# Fitting a helical minibinder to EspC

How does a small protein grip a long helical surface on which greasy side chains lie among charged ones? It has to cover the hydrocarbon without crowding it, and any charge it takes out of water needs a partner. That was the problem posed by excreted virulence factor EspC from Rhodococcus.

The target sequence was: MADTIRADIDELLSLSKDFQGIAGRIGRIDTRSISVGAAEGFPGGAAVVEALAAVESASQRAVSLLADRAWSTSDTIDRVAADYENTDEYFAAGLAQAVPE

The starting minibinder, 76 residues long, was: SRLRLLRRIREELERAAFILELPEDPVPLLRRAARTLSPDEVAARLRRHAERFDRTVEPLARSWDEELDGVPEPPR

Predicted structure:
Amino acid sequence: MADTIRADIDELLSLSKDFQGIAGRIGRIDTRSISVGAAEGFPGGAAVVEALAAVESASQRAVSLLADRAWSTSDTIDRVAADYENTDEYFAAGLAQAVPE
Amino acid sequence: SRLRLLRRIREELERAAFILELPEDPVPLLRRAARTLSPDEVAARLRRHAERFDRTVEPLARSWDEELDGVPEPPR
């Protein structure tokens, strides 16, 4: 039972690291290439330029939201794992006090 | 179990990242289409593309918030 709980905690911490890696990967996505394309003479005048700016803005919002959520997920997992470790130690300590020899 | 749920959330996040990382920059495809489409038609397609990002990401973020609320206890 304790070994199974420890294995679950270890996997939670591994998942937290995975979420951190993915968050960093998403946060490095370059959405500005859309605007550079517009600056390099996309045909179609002001309407197309405005629409490309909308695509870049929507892409940046998506990147920021997903990266933030992935970081938040990592933080939540870390707190759950820490709480579980503290609860396991507290339970073991409380049990040792409650059981007379 | 909670671990299986978190693995599924990770997979969904990886798919979302993959979609966002794809060099499916619409600009090259729309440059080719602009040879046959009017500027207003090109702009309309670009705006629909922008709207698709919002429609894709917002439901994922809401789903994750609900699933995160359900993660606080390790299995068993």

Every structure and binding effect here came from computation, not from measurement. The starting design had no dependable modelled position on EspC. Each round made one or more replacements in the best binder so far, which we'll call the incumbent.

## 1. R7K/L60V

Engineered into the starting design, R7K/L60V tightened predicted binding, and the pair was carried forward. A defined complex appeared, with K7, on the binder's first helix, forming a salt bridge to target E11 and resting against target L15. Lysine suits such a spot, offering a hydrocarbon stem and a charged tip. V60, on the second helix, made no lasting contact, but because the two replacements arrived together, neither could take sole credit.

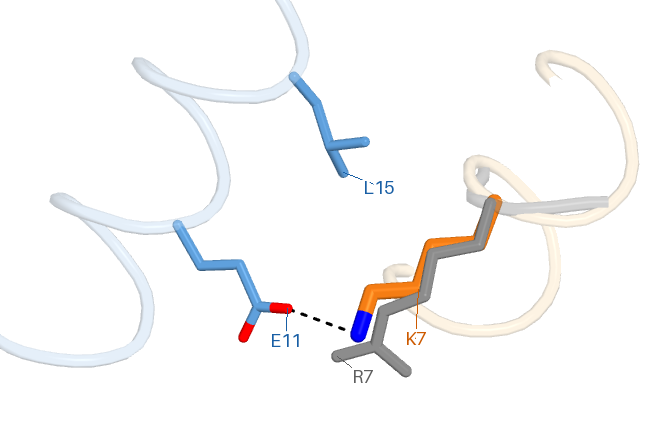
R7K, with the old side chain in gray, the new one in orange, and target E11 and L15 in blue. These views use one predicted model apiece and draw its polar contacts as dashes; only those that persist from model to model count as bonds in the text.

## 2. R10F/E14F

The R10F/E14F variant was expected to bind far more weakly than the incumbent and was dropped. Binder R10 had lain across target L15, D18 and F19, pairing its charge with D18, while binder E14 had touched target I22. With two phenylalanines, the binder could no longer be placed reliably. The lost salt bridge was one plausible cause, and the bulk of the rings another.

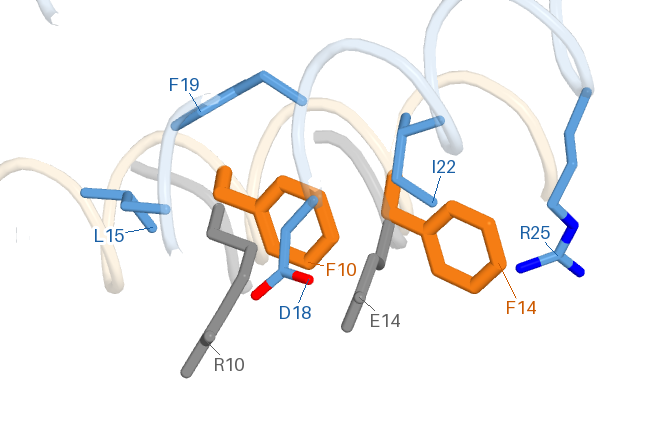
R10F/E14F beside target L15, D18, F19, I22 and R25.

## 3. L20E/L30I

Against the incumbent, L20E/L30I was predicted to make a much poorer binder and was set aside. Binder L20 had met target A62, and binder L30 target F42; afterwards, no convincing complex formed. Glutamate put a charge on a nonpolar contact, and isoleucine moved a branch closer to the helix backbone. Either could have spoiled the fit.

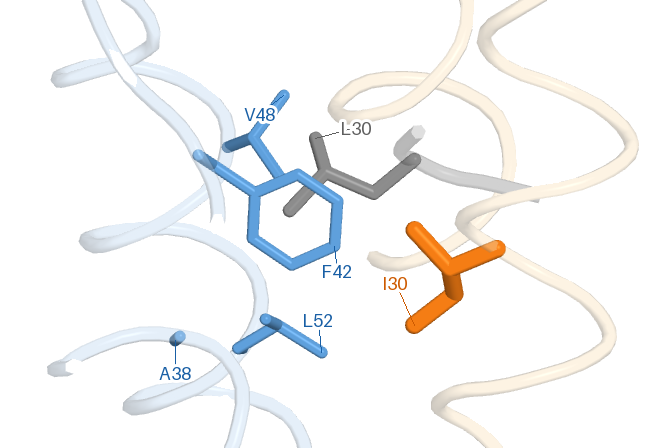
L30I among target A38, F42, V48 and L52.

## 4. L20R/A34Y

Built into the incumbent, L20R/A34Y sharply loosened modelled binding and was not kept. Binder L20 and A34 had rested on target A62 and F42, respectively, and the variant had no settled position. Charges of both signs had now fared badly at position 20, suggesting a need for something leucine-like, although the large tyrosine clouded that inference.

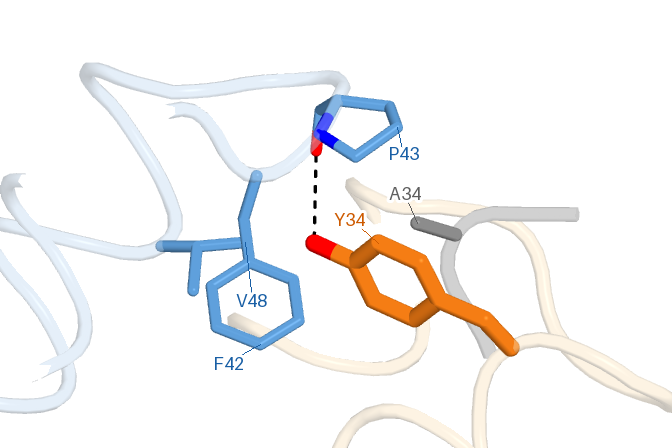
A34Y beside target F42, P43 and V48.

## 5. A34I/R47V

The A34I/R47V variant was expected to bind about as tightly as the incumbent, which stayed. Binder I34 kept target F42 and also reached V48. On the second helix, V47 still touched target A51 but gave up arginine's salt bridge to target E50. Added packing may have offset the lost charge pair, or neither may have mattered much.

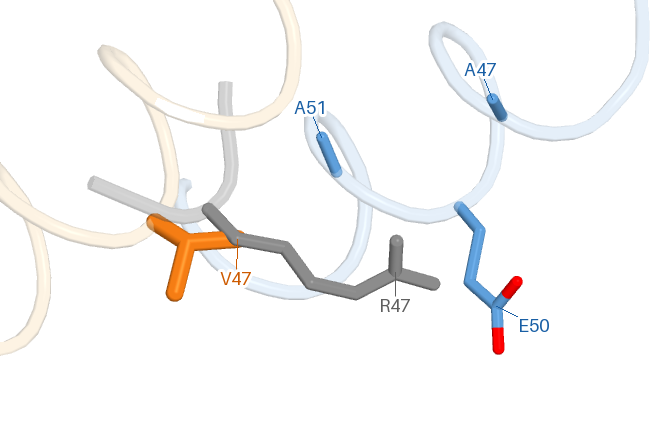
R47V opposite target A47, E50 and A51.

## 6. K7G/A34S

K7G/A34S was predicted to leave a poorer binder, so the incumbent stood. Glycine removed the side chain that had engaged target E11 and L15, serine put a hydroxyl where alanine had met target F42, and the binder's placement became uncertain. Both replacements also tend to destabilize helices, another possible contribution.

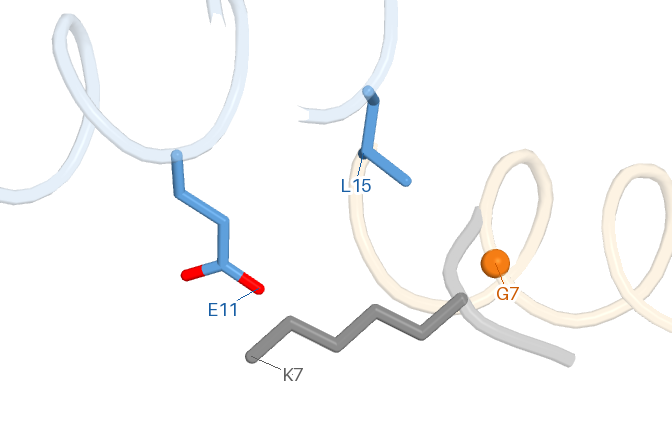
K7G near target E11 and L15.

## 7. E14R

Introduced alone, E14R roughly preserved computed binding and was not adopted. Like glutamate, arginine leaned on target I22, and it added a salt bridge to target D18. Why no gain? Perhaps D18 was already served by binder R10, and the hydrocarbon stem common to both residues did the useful work.

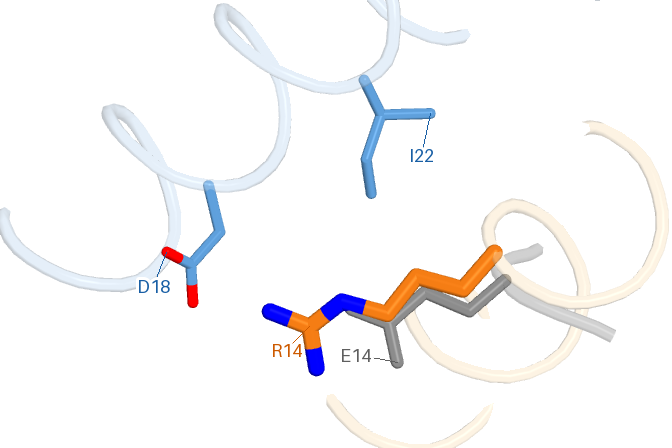
E14R alongside target D18 and I22.

## 8. L3K

The L3K variant was expected to bind far more weakly than the incumbent and was discarded. Binder L3 had nestled against target D8, E11 and L12. Two nearby acids might seem to invite a lysine, yet no trustworthy complex remained. Leucine's branched, nonpolar surface, particularly against target L12, probably mattered more than an opposite charge.

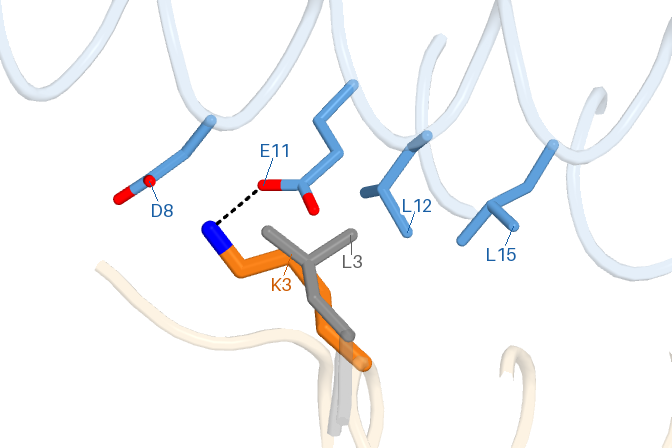
L3K among target D8, E11, L12 and L15.

## 9. K7G/R31K

Against the incumbent, K7G/R31K was predicted to give a poorer binder and went no further. Binder R31 had only grazed target G37, whereas binder K7 had held target E11 and L15. The variant found no clear seat. Two setbacks sharing K7G pointed toward the missing lysine, though that replacement was never tested alone.

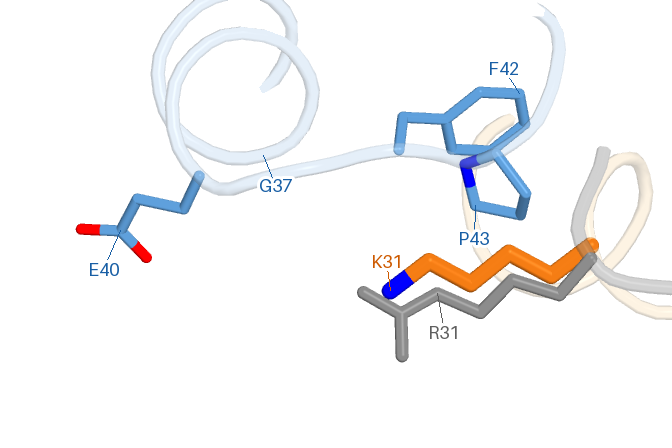
R31K near target G37, E40, F42 and P43.

## 10. R10Y

Engineered into the incumbent, R10Y loosened predicted binding and was rejected. Arginine had covered target L15 and F19 while pairing with target D18; with tyrosine, the binding arrangement was unresolved. Tyrosine can pack and form hydrogen bonds but, like phenylalanine, it lacks the flexible reach and positive charge this position seemed to need.

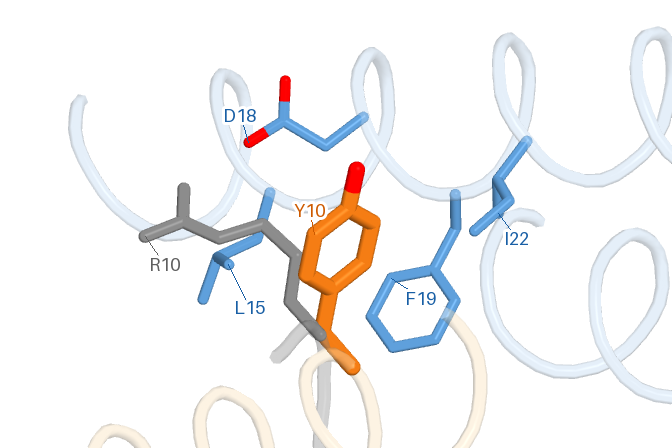
R10Y facing target L15, D18, F19 and I22.

## 11. P26Y/P75L

The P26Y/P75L variant was expected to bind more tightly and became the incumbent. Binder P26 had merely brushed target I34 and L52, whereas tyrosine settled against I34. In the binder's tail, P75 had made no lasting contact, but leucine reached target D8, L12 and Y84.

Nearby, binder E73 gained a backbone hydrogen bond to target Y84, and binder R76 a salt bridge to target D8. Binder V60 also met target L66. Recruiting the tail may have helped, as may removing a proline from the first helix.

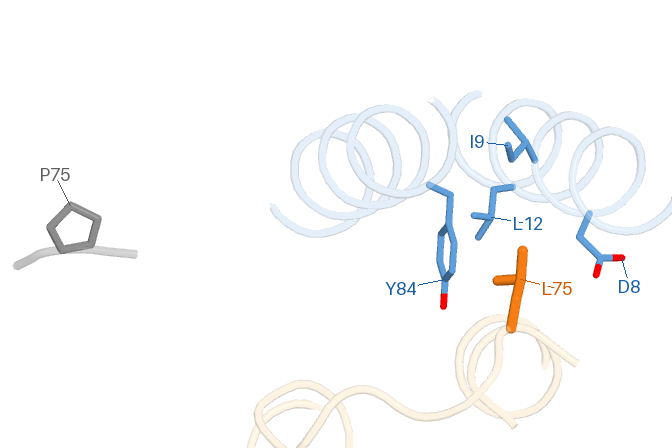
P75L near target D8, I9, L12 and Y84, with the old binder laid onto the new pose.

## 12. L20W

L20W was predicted to make a far poorer binder, and the incumbent remained. Leucine had fitted against target A62, but tryptophan left no credible docked arrangement. Hydrophobicity alone was apparently insufficient. Taken with the glutamate and arginine variants, this suggested a snug space suited to a medium-sized, uncharged side chain.

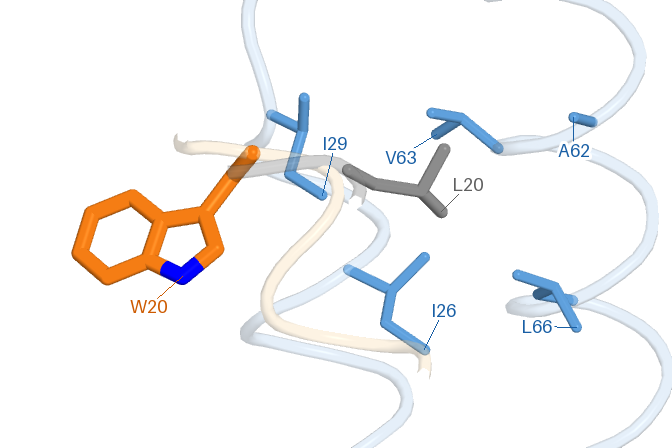
L20W amid target I26, I29, A62, V63 and L66.

## 13. L46V/L68I

Built into the incumbent, L46V/L68I left modelled binding about the same and was not retained. The shorter V46 kept target A51 and L52 but lost V55. I68 skimmed target R69 and T73, where leucine had made no steady contact. Elsewhere, binder P23 and V27 replaced Y26 against target I34, and binder V57 left target A62 and L65. The packing seemed redistributed without being improved.

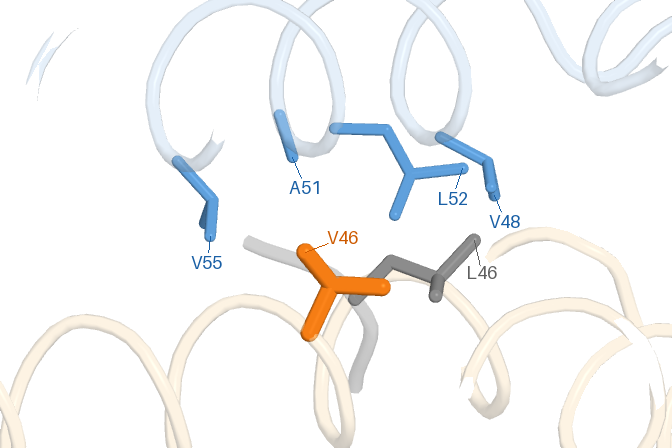
L46V near target V48, A51, L52 and V55, with the old binder superimposed on the new pose.

## 14. F53I

The F53I variant was expected to bind more tightly and took over as incumbent. Phenylalanine had touched target A58 and S59; isoleucine kept only A58. Meanwhile, binder L20 reached target S59, and binder W64 met target A70 and hydrogen-bonded to T73. Some contacts lapsed, including the tail's hydrogen bond to target Y84. The smaller side chain may have let the helices settle more comfortably.

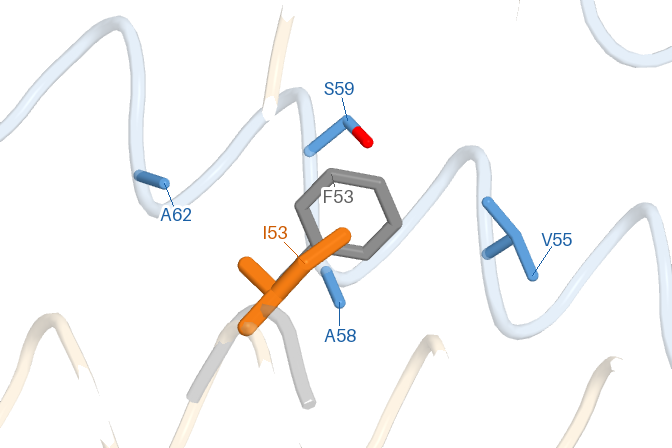
F53I opposite target V55, A58, S59 and A62.

## 15. W64V/V71L

Against the incumbent, W64V/V71L was predicted to yield a better binder and was carried forward. V64 retained target R69 but surrendered tryptophan's contacts with target A70 and T73, hydrogen bond included. In the tail, L71 reached target T76 and V80, where valine had found no steady partner. Binder L13 also regained target A70, and binder D65 met target R69. Trimming one side chain, lengthening the other, or both could have explained the gain.

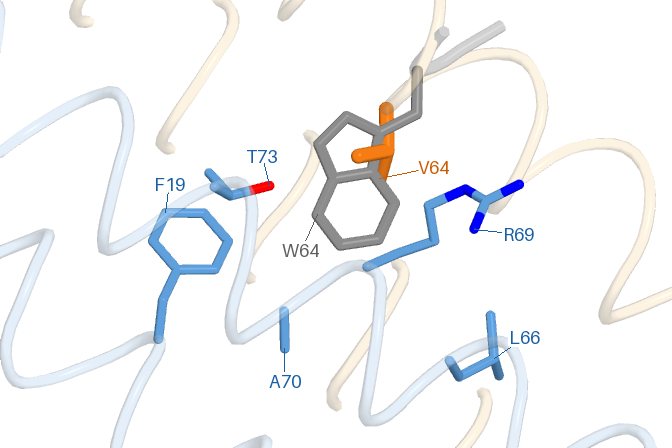
W64V beside target F19, L66, R69, A70 and T73.

## 16. I9A

Introduced into the incumbent, I9A loosened computed binding and was dropped. Alanine still touched target F19, but presumably covered less of its ring than isoleucine had. Farther away, binder Y26 lost target I34 and V55, and binder R47 its salt bridge to target E50, while the tail gained contacts. These mixed shifts did not establish a cause.

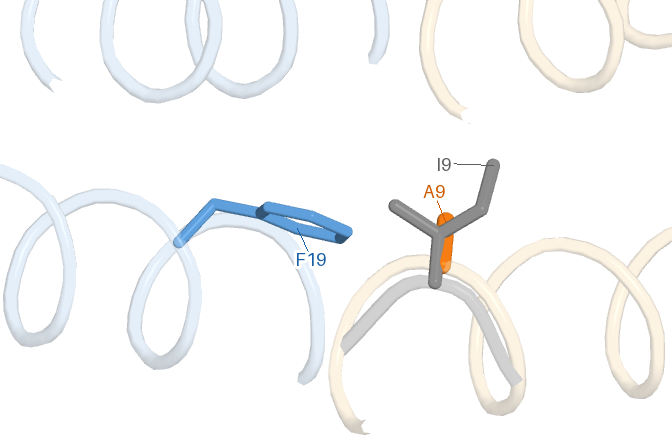
Binder replacement I9A next to target F19.

## 17. P39S/E51D

The P39S/E51D variant was expected to bind about as tightly as the incumbent and did not displace it. S39 kept proline's contact with target G44 and added a hydrogen bond to the backbone of target P43. Neither acid at binder position 51 engaged EspC, and binder Y26 slipped off target I34 and V55. The new hydrogen bond may simply have replaced one to water.

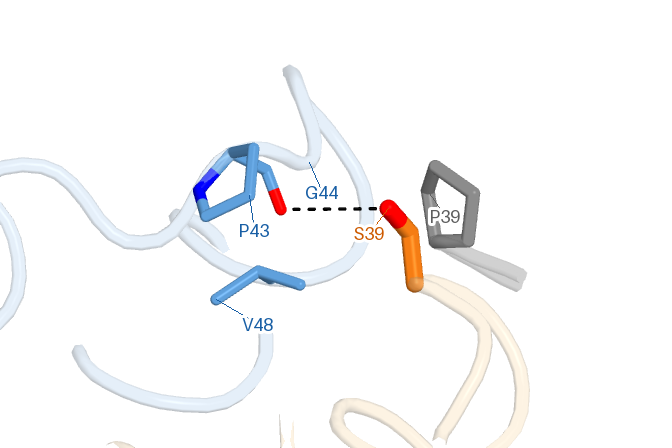
P39S beside target P43, G44 and V48.

## What EspC asked of a binder

The best design emerged from round 15 and carried R7K/P26Y/F53I/L60V/W64V/V71L/P75L. It was predicted to bind far better than the start, with a confidently modelled interface.

Its sequence was: SRLRLLKRIREELERAAFILELPEDYVPLLRRAARTLSPDEVAARLRRHAERIDRTVEPVARSVDEELDGLPEPLR

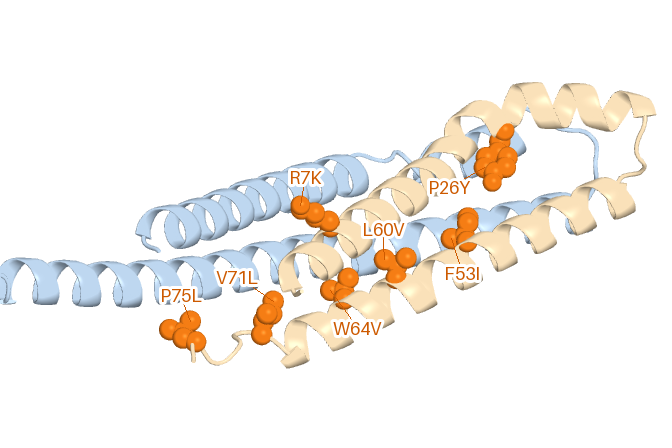
The final complex, with the target in pale blue, the binder in pale orange, and side chains that differ from the start as orange spheres.

The predictions favored a long, mainly aliphatic contact surface. On the first helix, that meant leucine at position 3 against target L12, isoleucine rather than alanine at 9 against target F19, and leucines at 13, 20 and 30 against target L66, A62 and F42, respectively. On the second, they favored isoleucine over phenylalanine at 53, facing target A58. A compact V64, the tail leucines L71 and L75 on target V80 and Y84, and binder Y26 on target I34 all belonged to favored pairs, so their individual worth remained open.

Among the charges, the predictions favored binder K7 and R10, whose stems lay on target L15 while their tips paired with target E11 and D18. Extra polar contacts at binder positions 14 and 39 brought no computed gain. The changes to avoid, by these predictions, were lysine at 3, a ring at 10, shrinking 9 and probably 7, and a bulky ring or probably any charge at 20.